# Tuning a minibinder against MYB transcription factor 28

The target was MYB transcription factor 28, from rosids.

Target sequence: MSRKPCCVGEGLKKGAWTTEEDKKLISYIHEHGEGGWRDIPQKAGLKRCGKSCRLRWTNYLKPEIKRGEFSSEEEQIIIMLHASRGNKWSVIARHLPRRTDNEIKNYWNTHLKKRLIEQGTDPVTHKPLASNTNPSYCT

Starting minibinder: EEEEEERRRRRRRLWQRMIEFLQKYRDGSDEEKRYVFDEAMKIIKSLIKRAKESSRSPIIRRYREMEEERDVDEKFDILVVLAAIILSAIEEQ

Predicted starting complex, target first:
Amino acid sequence: MSRKPCCVGEGLKKGAWTTEEDKKLISYIHEHGEGGWRDIPQKAGLKRCGKSCRLRWTNYLKPEIKRGEFSSEEEQIIIMLHASRGNKWSVIARHLPRRTDNEIKNYWNTHLKKRLIEQGTDPVTHKPLASNTNPSYCT
Amino acid sequence: EEEEEERRRRRRRLWQRMIEFLQKYRDGSDEEKRYVFDEAMKIIKSLIKRAKESSRSPIIRRYREMEEERDVDEKFDILVVLAAIILSAIEEQ
């Protein structure tokens, strides 16, 4: 059963929040802090009611920001399990309770592979790159 | 500067040795897997003694999870996670 949208007023947007709406809300709260939810839609340039803004922030954006960046510990776990099991993202996700397998796969493909290469490690084999075990071209 | 660079090189060498150890488990026979597991357990027990007391509760919890796991490959996965946690904690010192 689908939940009734809380923004049922004229001129207010219904449905899923877009990335652009999220950015506007995050930016506003970053600069001005939480609170004043009745005024936030107008001040942030959103066509959502204050209740919708508060619920989106409290239930989704605020927790996701806390989860946003992978910690060193999470990165170490991903790298070592990948070396052992390969692309078994669901297996790896069982050991990272704050992360889904899709989040881990995405982070691997967009960040960790590049970092390993920069450090002189082949991200597929986890062995030194053929040219040198000392990554002299890294920082 | 030079001291920090040497620390980074030592960490990379430790990393590479750990990766070789993990892949020996993956590619090994059942007998080789048992040997690697037993050696890894000796290392983990030694590393736990070096970990800060504030880090020990999460490490001990994962250790108990590993002991309770009956699937050998899953058990080894938890051991790998333990190693990653402990090495990360030691590097932050």
């Amino acid at each position: 059963m689908s939940r009734k949208p809380c923004c049922v007023g004229e001129g207010l947007k219904k449905g899923a929040w877009t990335t652009e709406e999220d950015k506007k809300l995050i930016s506003y709260i970053h600069e001005h802090g939480e609170g004043g939810w009745r005024d936030i839609p107008q001040k942030a340039g959103l066509k959502r009611c204050g209740k919708s803004c508060r619920l989106r922030w409290t239930n989704y954006l605020k927790p996701e920001i806390k989860r946003g960046e992978f910690s060193s510990e999470e990165e170490q776990i991903i790298i070592m399990l990948h070396a052992s099991r390969g692309n078994k993202w669901s297996v790896i996700a069982r050991h990272l309770p704050r992360r889904t397998d899709n989040e881990i796969k995405n982070y691997w493909n967009t960040h960790l592979k590049k970092r390993l290469i920069e450090q002189g490690t082949d991200p597929v084999t986890h062995k030194p790159l053929a040219s040198n075990t000392n990554p002299s071209y890294c920082t | 500067e030079e001291e920090e660079e040497e620390r980074r090189r030592r960490r990379r060498r430790l990393w590479q040795r750990m990766i070789e150890f993990l892949q020996k488990y993956r590619d090994g026979s059942d007998e080789e897997k048992r040997y690697v597991f037993d050696e890894a357990m000796k290392i983990i027990k030694s590393l736990i003694k070096r970990a800060k007391e504030s880090s020990r509760s999460p490490i001990i919890r994962r250790y108990r999870e590993m002991e309770e796991e009956r699937d050998v490959d899953e058990k080894f996965d938890i051991l790998v996670v333990l190693a990653a946690i402990i090495l990360s904690a030691i590097e932050e010192q």

All structures and outcomes here were computed rather than measured, and real binding may differ.

## Round 1: Ile19→Met and Val80→Thr

The binder variant with Ile19→Met and Val80→Thr showed a gain in predicted affinity over the starting design. In helix 1, Ile19 had touched only the target's His126, whereas the longer, flexible methionine also reached Met80 and Ala83. Thr80, in helix 4, kept valine's contacts with target Met80 and Leu81.

Elsewhere, binder Leu22 and Leu87 gained packing, and Arg26 hydrogen-bonded to the backbone of target Val124. Methionine's reach was a plausible contributor, but neither mutation was tested alone. Both were carried forward in the current lead.

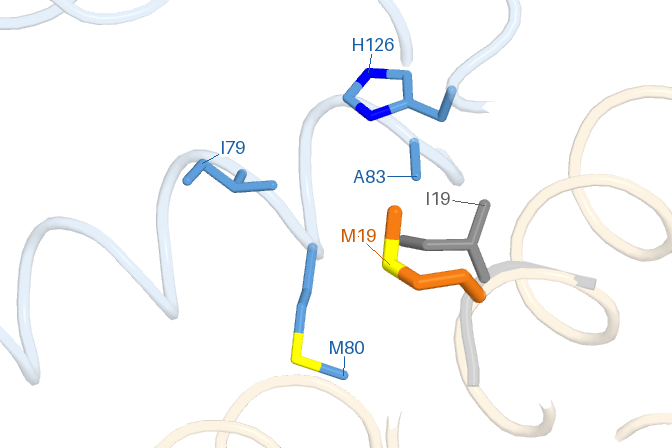
Ile19→Met, with the old side chain in gray, the new one in orange, and target Ile79, Met80, Ala83 and His126 in blue. In every panel, a dashed line is a polar contact in that particular model; a bond that most other predictions lack is treated as absent in the text.

## Round 2: Leu22→Arg and Asp73→Glu

When Leu22→Arg and Asp73→Glu were modeled, the complex was strongly destabilized. Leu22, in helix 1, had nestled against target Met80, Ala83 and Ser84. Arginine kept only Ser84 and brought its positive charge close to target Arg85, which binder position 73 merely grazed before and after.

The binder shifted, losing hydrogen bonds to the backbone of target Val124 and Thr125. Lost hydrophobic packing and charge repulsion were the likely causes, and the pair was dropped.

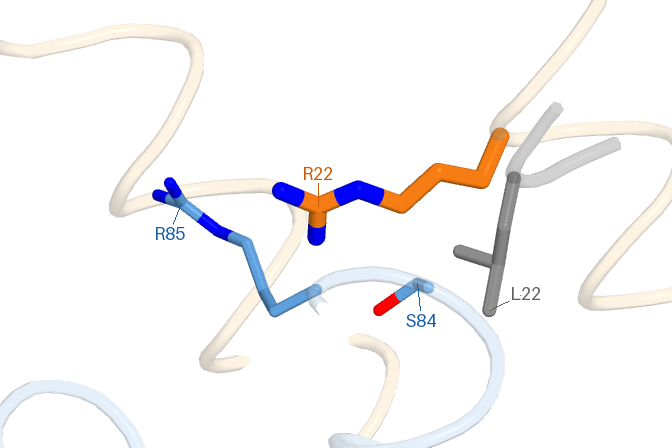
Leu22→Arg near target Ser84 and Arg85, with the old binder overlaid on the new pose.

## Round 3: Asp77→Trp

According to the prediction, the Asp77→Trp variant bound far worse than the current lead. Asp77, in helix 4, had formed a salt bridge with target Arg85 while resting against Leu81 and His95. With tryptophan, the binder could not be placed reliably, so its new contacts were unknown. The bulky ring may have fitted this partly charged site poorly, and aspartate stayed.

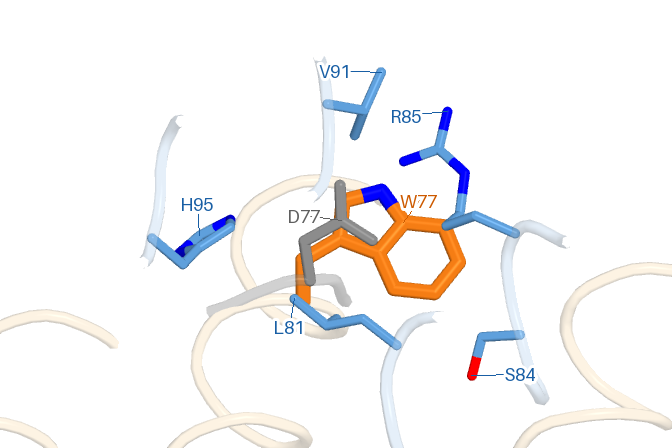
Asp77→Trp with target Leu81, Ser84, Arg85, Val91 and His95.

## Round 4: Asp77→Asn and Glu91→Arg

Combining Asp77→Asn with Glu91→Arg gave essentially no change in predicted affinity. Asparagine, similar in size to aspartate but neutral, lost the salt bridge yet still lay against target Leu81, Arg85 and His95. Farther along helix 4, Arg91 brushed target Gln76, where glutamate had made no lasting contact.

The charge at position 77 thus seemed dispensable, although a new hydrogen bond from binder Glu74 to target His95 may have compensated. Neither mutation was kept.

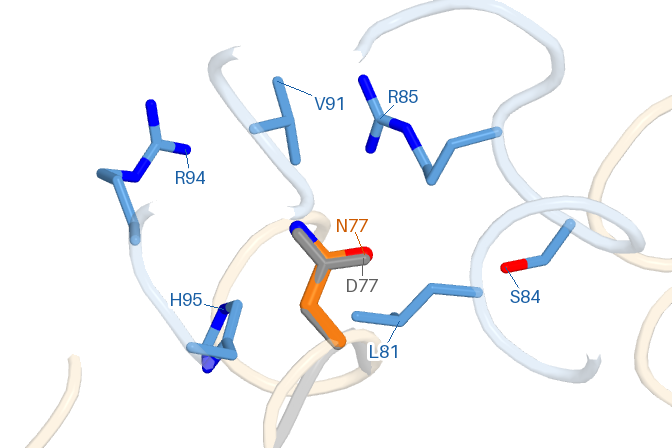
Asp77→Asn among target residues including Leu81, Arg85 and His95.

## Round 5: Gln23→Arg

Modeling Gln23→Arg stabilized the complex. Gln23, in helix 1, had hydrogen-bonded to the backbone of the target's loop at Thr125 and His126. Arginine kept the His126 bond and the packing against His126 and Lys127, but gave up the Thr125 bond.

Its long, charged side chain may have suited the loop's backbone oxygens better, though the contacts alone did not explain the gain. This variant became the current lead.

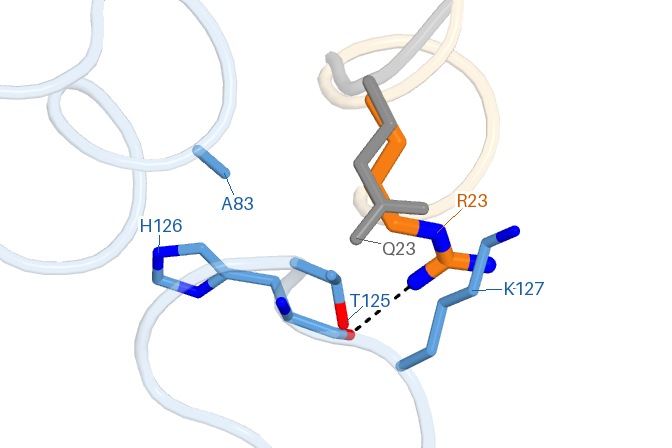
Gln23→Arg beside target Ala83, Thr125, His126 and Lys127.

## Round 6: Ala51→Leu and Glu92→Arg

The variant carrying Ala51→Leu and Glu92→Arg was predicted to bind much like the current lead. Position 51, in a binder loop, stayed out of the interface. In helix 4, Arg92 only skimmed target Glu73, where Glu92 had had no stable partner. The opposite charges formed no salt bridge, and the lead stood.

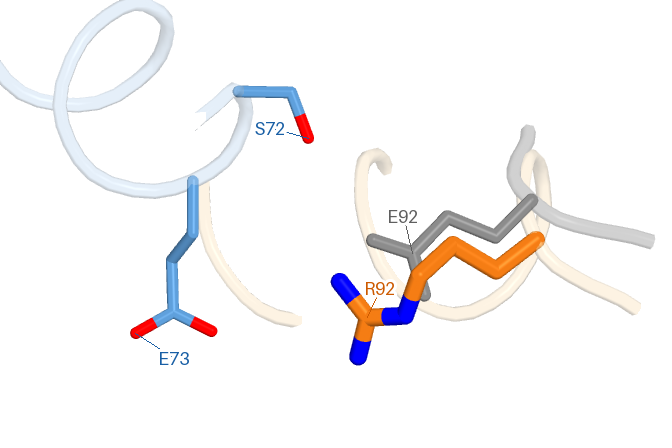
Glu92→Arg near target Ser72 and Glu73.

## Round 7: Glu74→Asp and Ser88→Val

Together, Glu74→Asp and Ser88→Val brought a large loss in predicted affinity. Glu74 had made a salt bridge with target Arg94 and a hydrogen bond to His95, while Ser88 had lightly touched target Ser72, Glu73 and Gln76. Neither replacement held a contact, the binder moved, and its Arg23 stopped packing against target His126.

Altering both ends of helix 4's binding face may have loosened its hold. Both mutations were discarded.

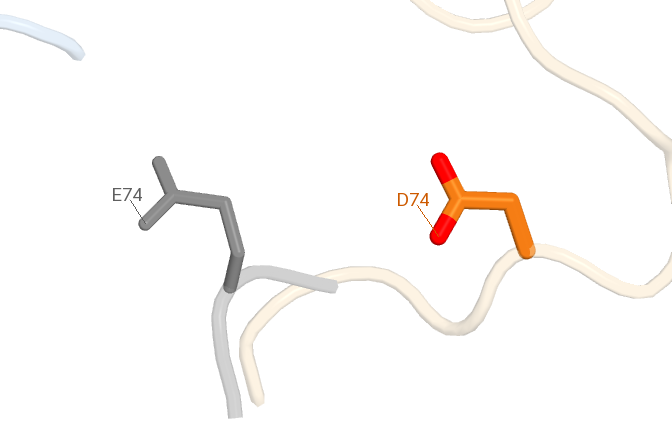
Glu74→Asp, with the old binder overlaid on the new pose and no target residue near enough to draw.

## Round 8: Leu22→Thr and Asp77→Glu

With Leu22→Thr and Asp77→Glu, the modeled complex became less stable. The smaller, more polar threonine still met target Ala83 and Ser84 but no longer reached Met80. Glu77 kept the salt bridge to target Arg85, added another to Arg94 and hydrogen-bonded to His95.

Although helix 4 gained further contacts, binder Thr80 left target Leu81, and binder Arg26 released target Val124. The added polar bonds apparently could not offset these losses, so the lead was unchanged.

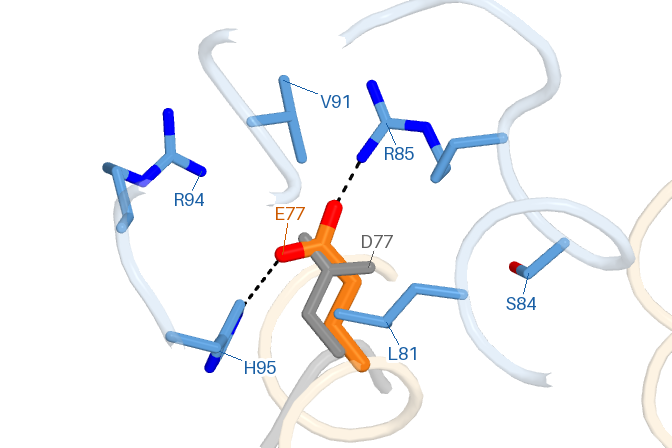
Asp77→Glu among target residues including Leu81, Arg85, Arg94 and His95.

## Round 9: Asp27→Ala

According to the prediction, the Asp27→Ala variant bound about as well as the current lead. Neither side chain at this helix 1 position engaged the target, so removing the charge probably cost the interface little. The mutation was not retained.

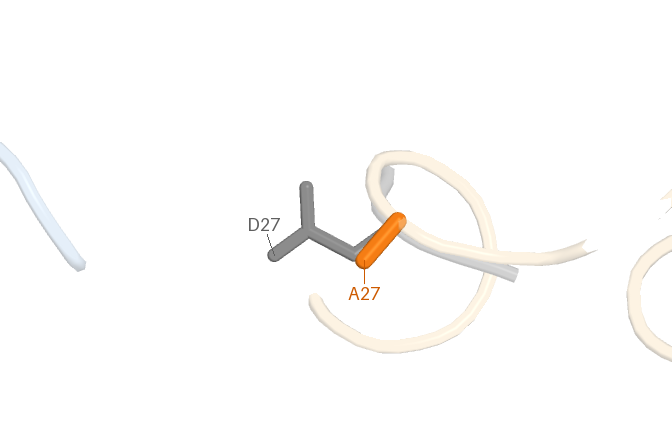
Asp27→Ala, with no target residue close enough to show.

## Round 10: Glu74→Asp and Ile85→Trp

Pairing Glu74→Asp with Ile85→Trp, both in helix 4, left predicted affinity about the same. Asp74 lacked glutamate's hydrogen bond to target His95 but formed salt bridges with Arg85 as well as Arg94. Trp85 lay against target Glu73, as isoleucine had, and added a hydrogen bond to it.

The shorter acid could therefore reach the target, suggesting that its detachment in round 7 depended on context. The lead was kept.

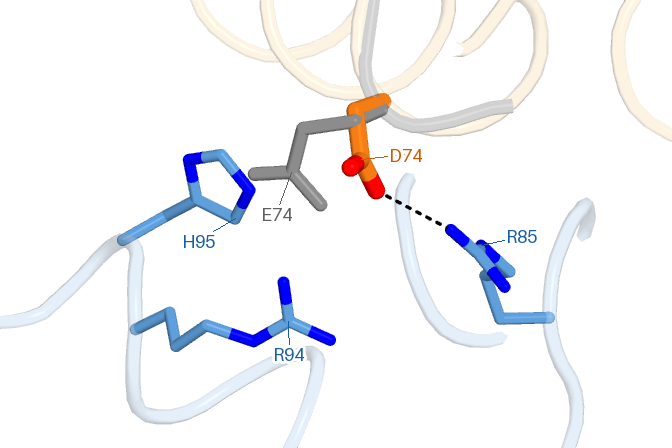
Glu74→Asp with target Arg85, Arg94 and His95.

## Round 11: Leu22→Ile and Asp77→Gly

When Leu22→Ile and Asp77→Gly were modeled, the complex was destabilized. Isoleucine preserved leucine's contacts with target Met80, Ala83 and Ser84. Glycine gave up the salt bridge to target Arg85 and the packing against His95, and scarcely reached Leu81.

Binder Glu74 picked up a bridge to target Arg85, and binder Arg26 changed backbone partners. Glycine, which has no side chain and tends to weaken helices, was the likelier cause, though it was not isolated. Both were dropped.

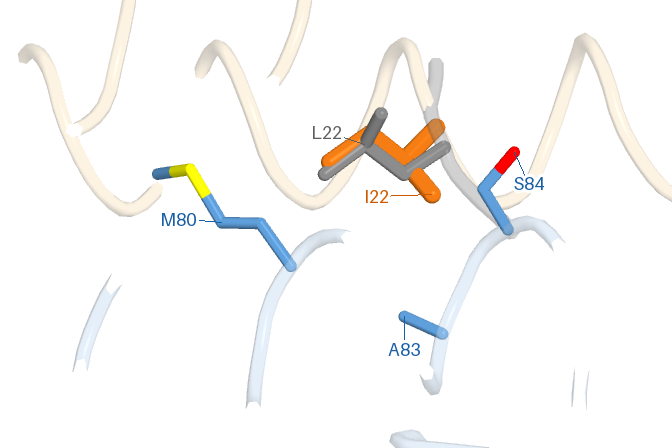
Leu22→Ile against target Met80, Ala83 and Ser84.

## Round 12: Val81→Ser and Ala84→Thr

The Val81→Ser and Ala84→Thr variant was predicted to bind far worse than the current lead. Val81, in helix 4, had sat among target Ile77, Leu81 and His95, but serine made only glancing contact with Ile77 and His95. Thr84 retained alanine's partners, target Gln76 and Ile77, while binder Ile85 lost target Glu73.

A small polar residue probably covered this hydrophobic patch poorly, and threonine's extra bulk may have contributed. Neither was adopted.

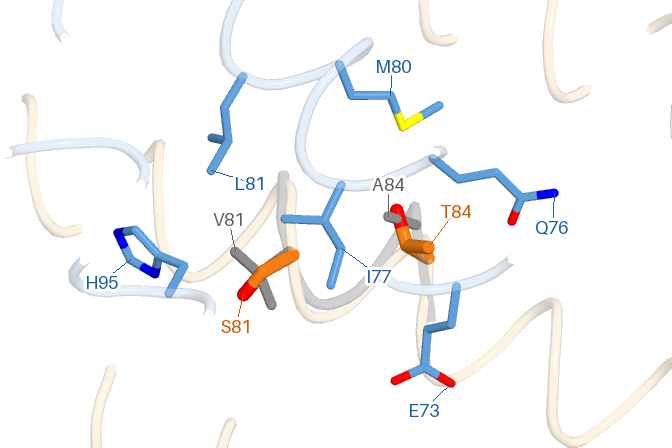
Val81→Ser and Ala84→Thr with target Glu73, Gln76, Ile77, Met80, Leu81 and His95.

## Round 13: Glu4→Lys and Ile44→Val

Glu4→Lys with Ile44→Val produced a gain in predicted affinity. Neither position, in helices 1 and 2 respectively, had a persistent target contact before or after. Even so, new hydrogen bonds appeared from binder Arg26 to the backbone of target Ala83, and from binder Ser88 to that of target Glu73.

A subtle adjustment of the binder's helices was one possibility, but the contacts did not reveal the cause. Both mutations joined the current lead.

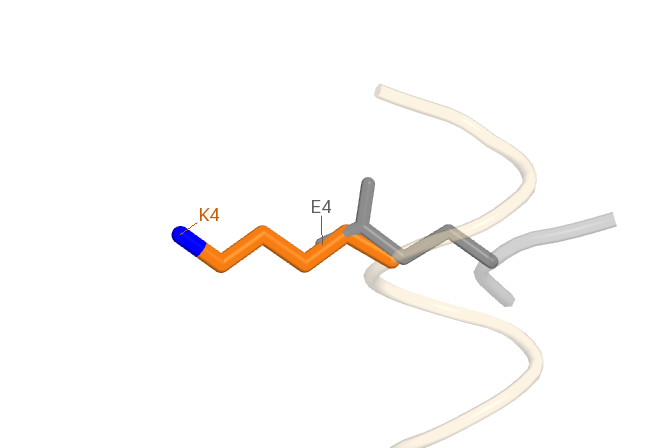
Glu4→Lys, with no target residue within drawing range.

## Round 14: Ile59→Leu and Ser88→Val

Introducing Ile59→Leu and Ser88→Val left the modeled complex about as stable as before. Position 59, in helix 3, remained outside the interface. Val88 traded serine's hydrogen bond to the backbone of target Glu73 for broader packing across Ser72, Glu73 and Gln76, while binder Val81 lost touch with target Leu81. These changes may have canceled out, and the lead stayed as it was.

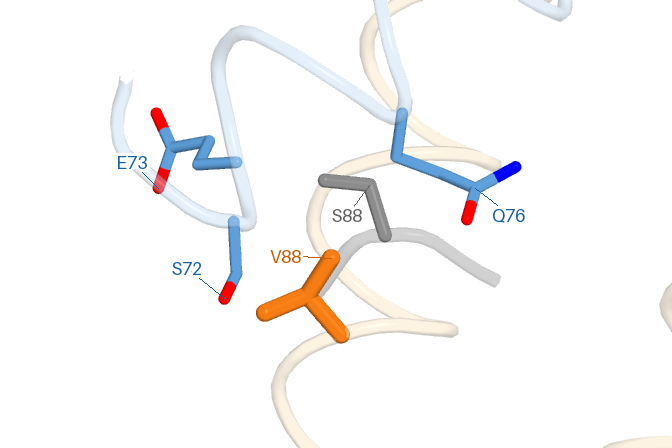
Ser88→Val beside target Ser72, Glu73 and Gln76.

## Round 15: Arg23→His

In the prediction, the Arg23→His variant bound worse than the current lead. Arginine had bonded to the backbone of target His126 and lain along His126 and Lys127. Histidine only brushed target Ala83, Thr125 and Lys127, and binder Arg26 lost its bonds to the backbone of target His82 and Ala83. The shorter, stiffer side chain seemed unable to engage the loop as glutamine and arginine had, so Arg23 remained.

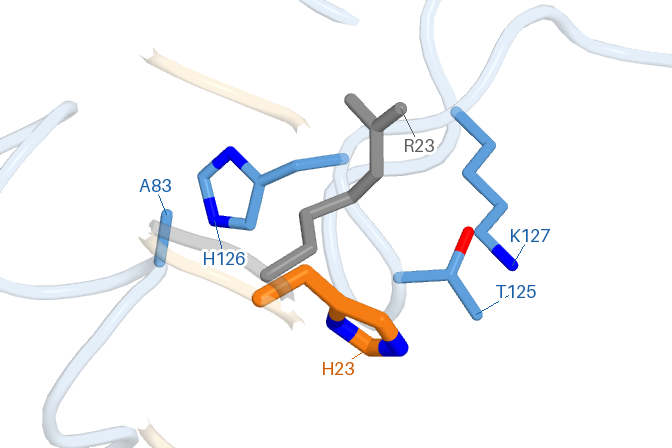
Arg23→His near target Ala83, Thr125, His126 and Lys127.

## Round 16: Met19→Ala and Val81→Ala

The variant with Met19→Ala and Val81→Ala showed a steep fall in predicted affinity. Ala19 lost methionine's contacts with target Met80 and His126, while Ala81 kept target Ile77 and His95 but not Leu81. Binder Arg26 also shed backbone bonds to target His82 and Val124.

Trimming hydrophobic side chains on both binding helices probably left gaps that new contacts elsewhere could not make up for. The pair was rejected.

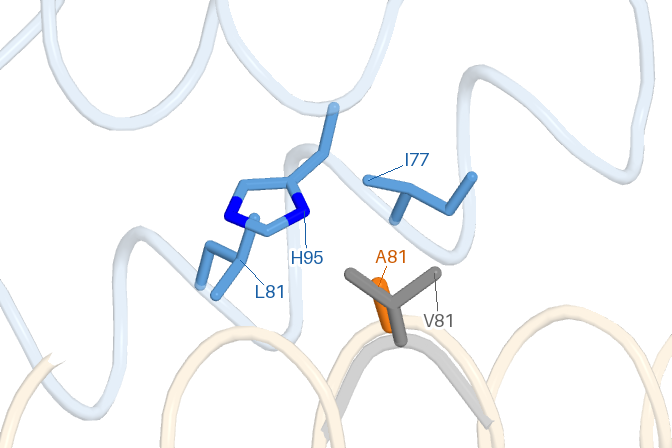
Val81→Ala with target Ile77, Leu81 and His95.

## Round 17: Asp77→Trp and Glu92→Ser

When Asp77→Trp and Glu92→Ser were modeled, the complex was greatly destabilized. Tryptophan leaned on target Leu81, Ser84 and Arg85, without aspartate's salt bridge or its His95 contact. Ser92 lost only a faint contact with target Ser72. Binder Leu87 also parted from target Met80, and binder Arg26 from target His82.

Since tryptophan alone had fared similarly in round 3, it was the probable cause. Neither mutation was kept.

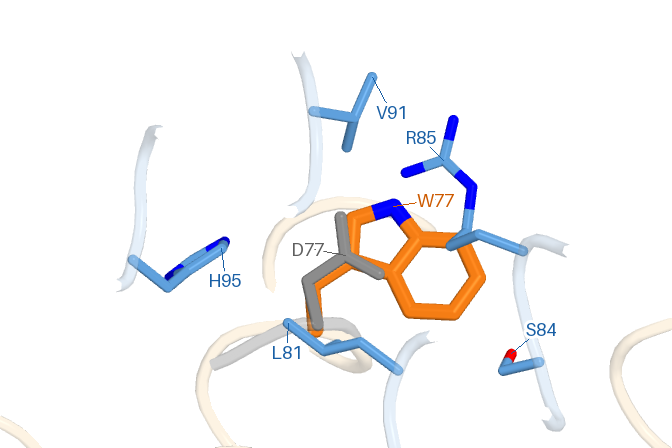
Asp77→Trp alongside target Leu81, Ser84, Arg85, Val91 and His95.

## The resulting design

The best design came from round 13 and carried Glu4→Lys, Ile19→Met, Gln23→Arg, Ile44→Val and Val80→Thr. It was predicted to bind far better than the starting design, with a confidently modeled interface.

Final sequence: EEEKEERRRRRRRLWQRMMEFLRKYRDGSDEEKRYVFDEAMKIVKSLIKRAKESSRSPIIRRYREMEEERDVDEKFDILTVLAAIILSAIEEQ

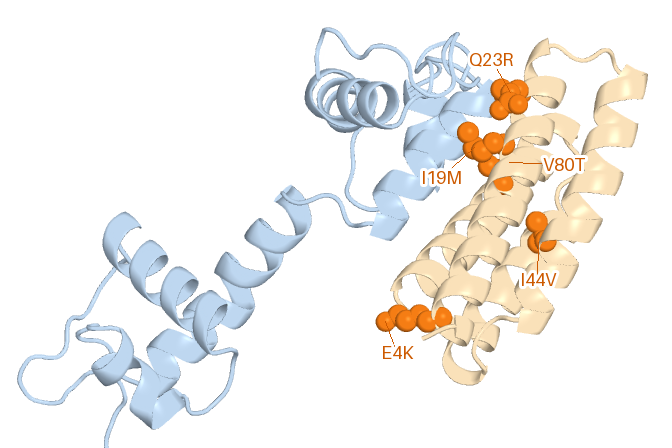
The final complex, with the target in pale blue, the binder in pale orange and the mutated side chains as orange spheres.

## What this target wants from a binder

The predictions favored a largely hydrophobic center. On helix 1, binder Met18, Met19 and Leu22 covered target Met80. On helix 4, Thr80, Val81, Ala84 and Leu87 met the patch around target Ile77, Met80 and Leu81. Variants with smaller or more polar residues at binder positions 19, 22 or 81 all lost ground, although each carried a second mutation.

Around that center, the models favored polar side chains with enough reach. Binder Arg23 bonded to the backbone of target His126, and binder Arg26 to that of target His82, Ala83 and Val124. Acidic binder Glu74 and Asp77 paired with target Arg94 and Arg85, while binder Ile85 and Ser88 rested against target Glu73. At position 77, a compact polar side chain appeared to matter more than charge.

The predictions argued most directly against tryptophan at binder position 77 and histidine at 23. Paired mutations also cautioned against a positive charge at 22, glycine at 77, and combining Asp74 with Val88.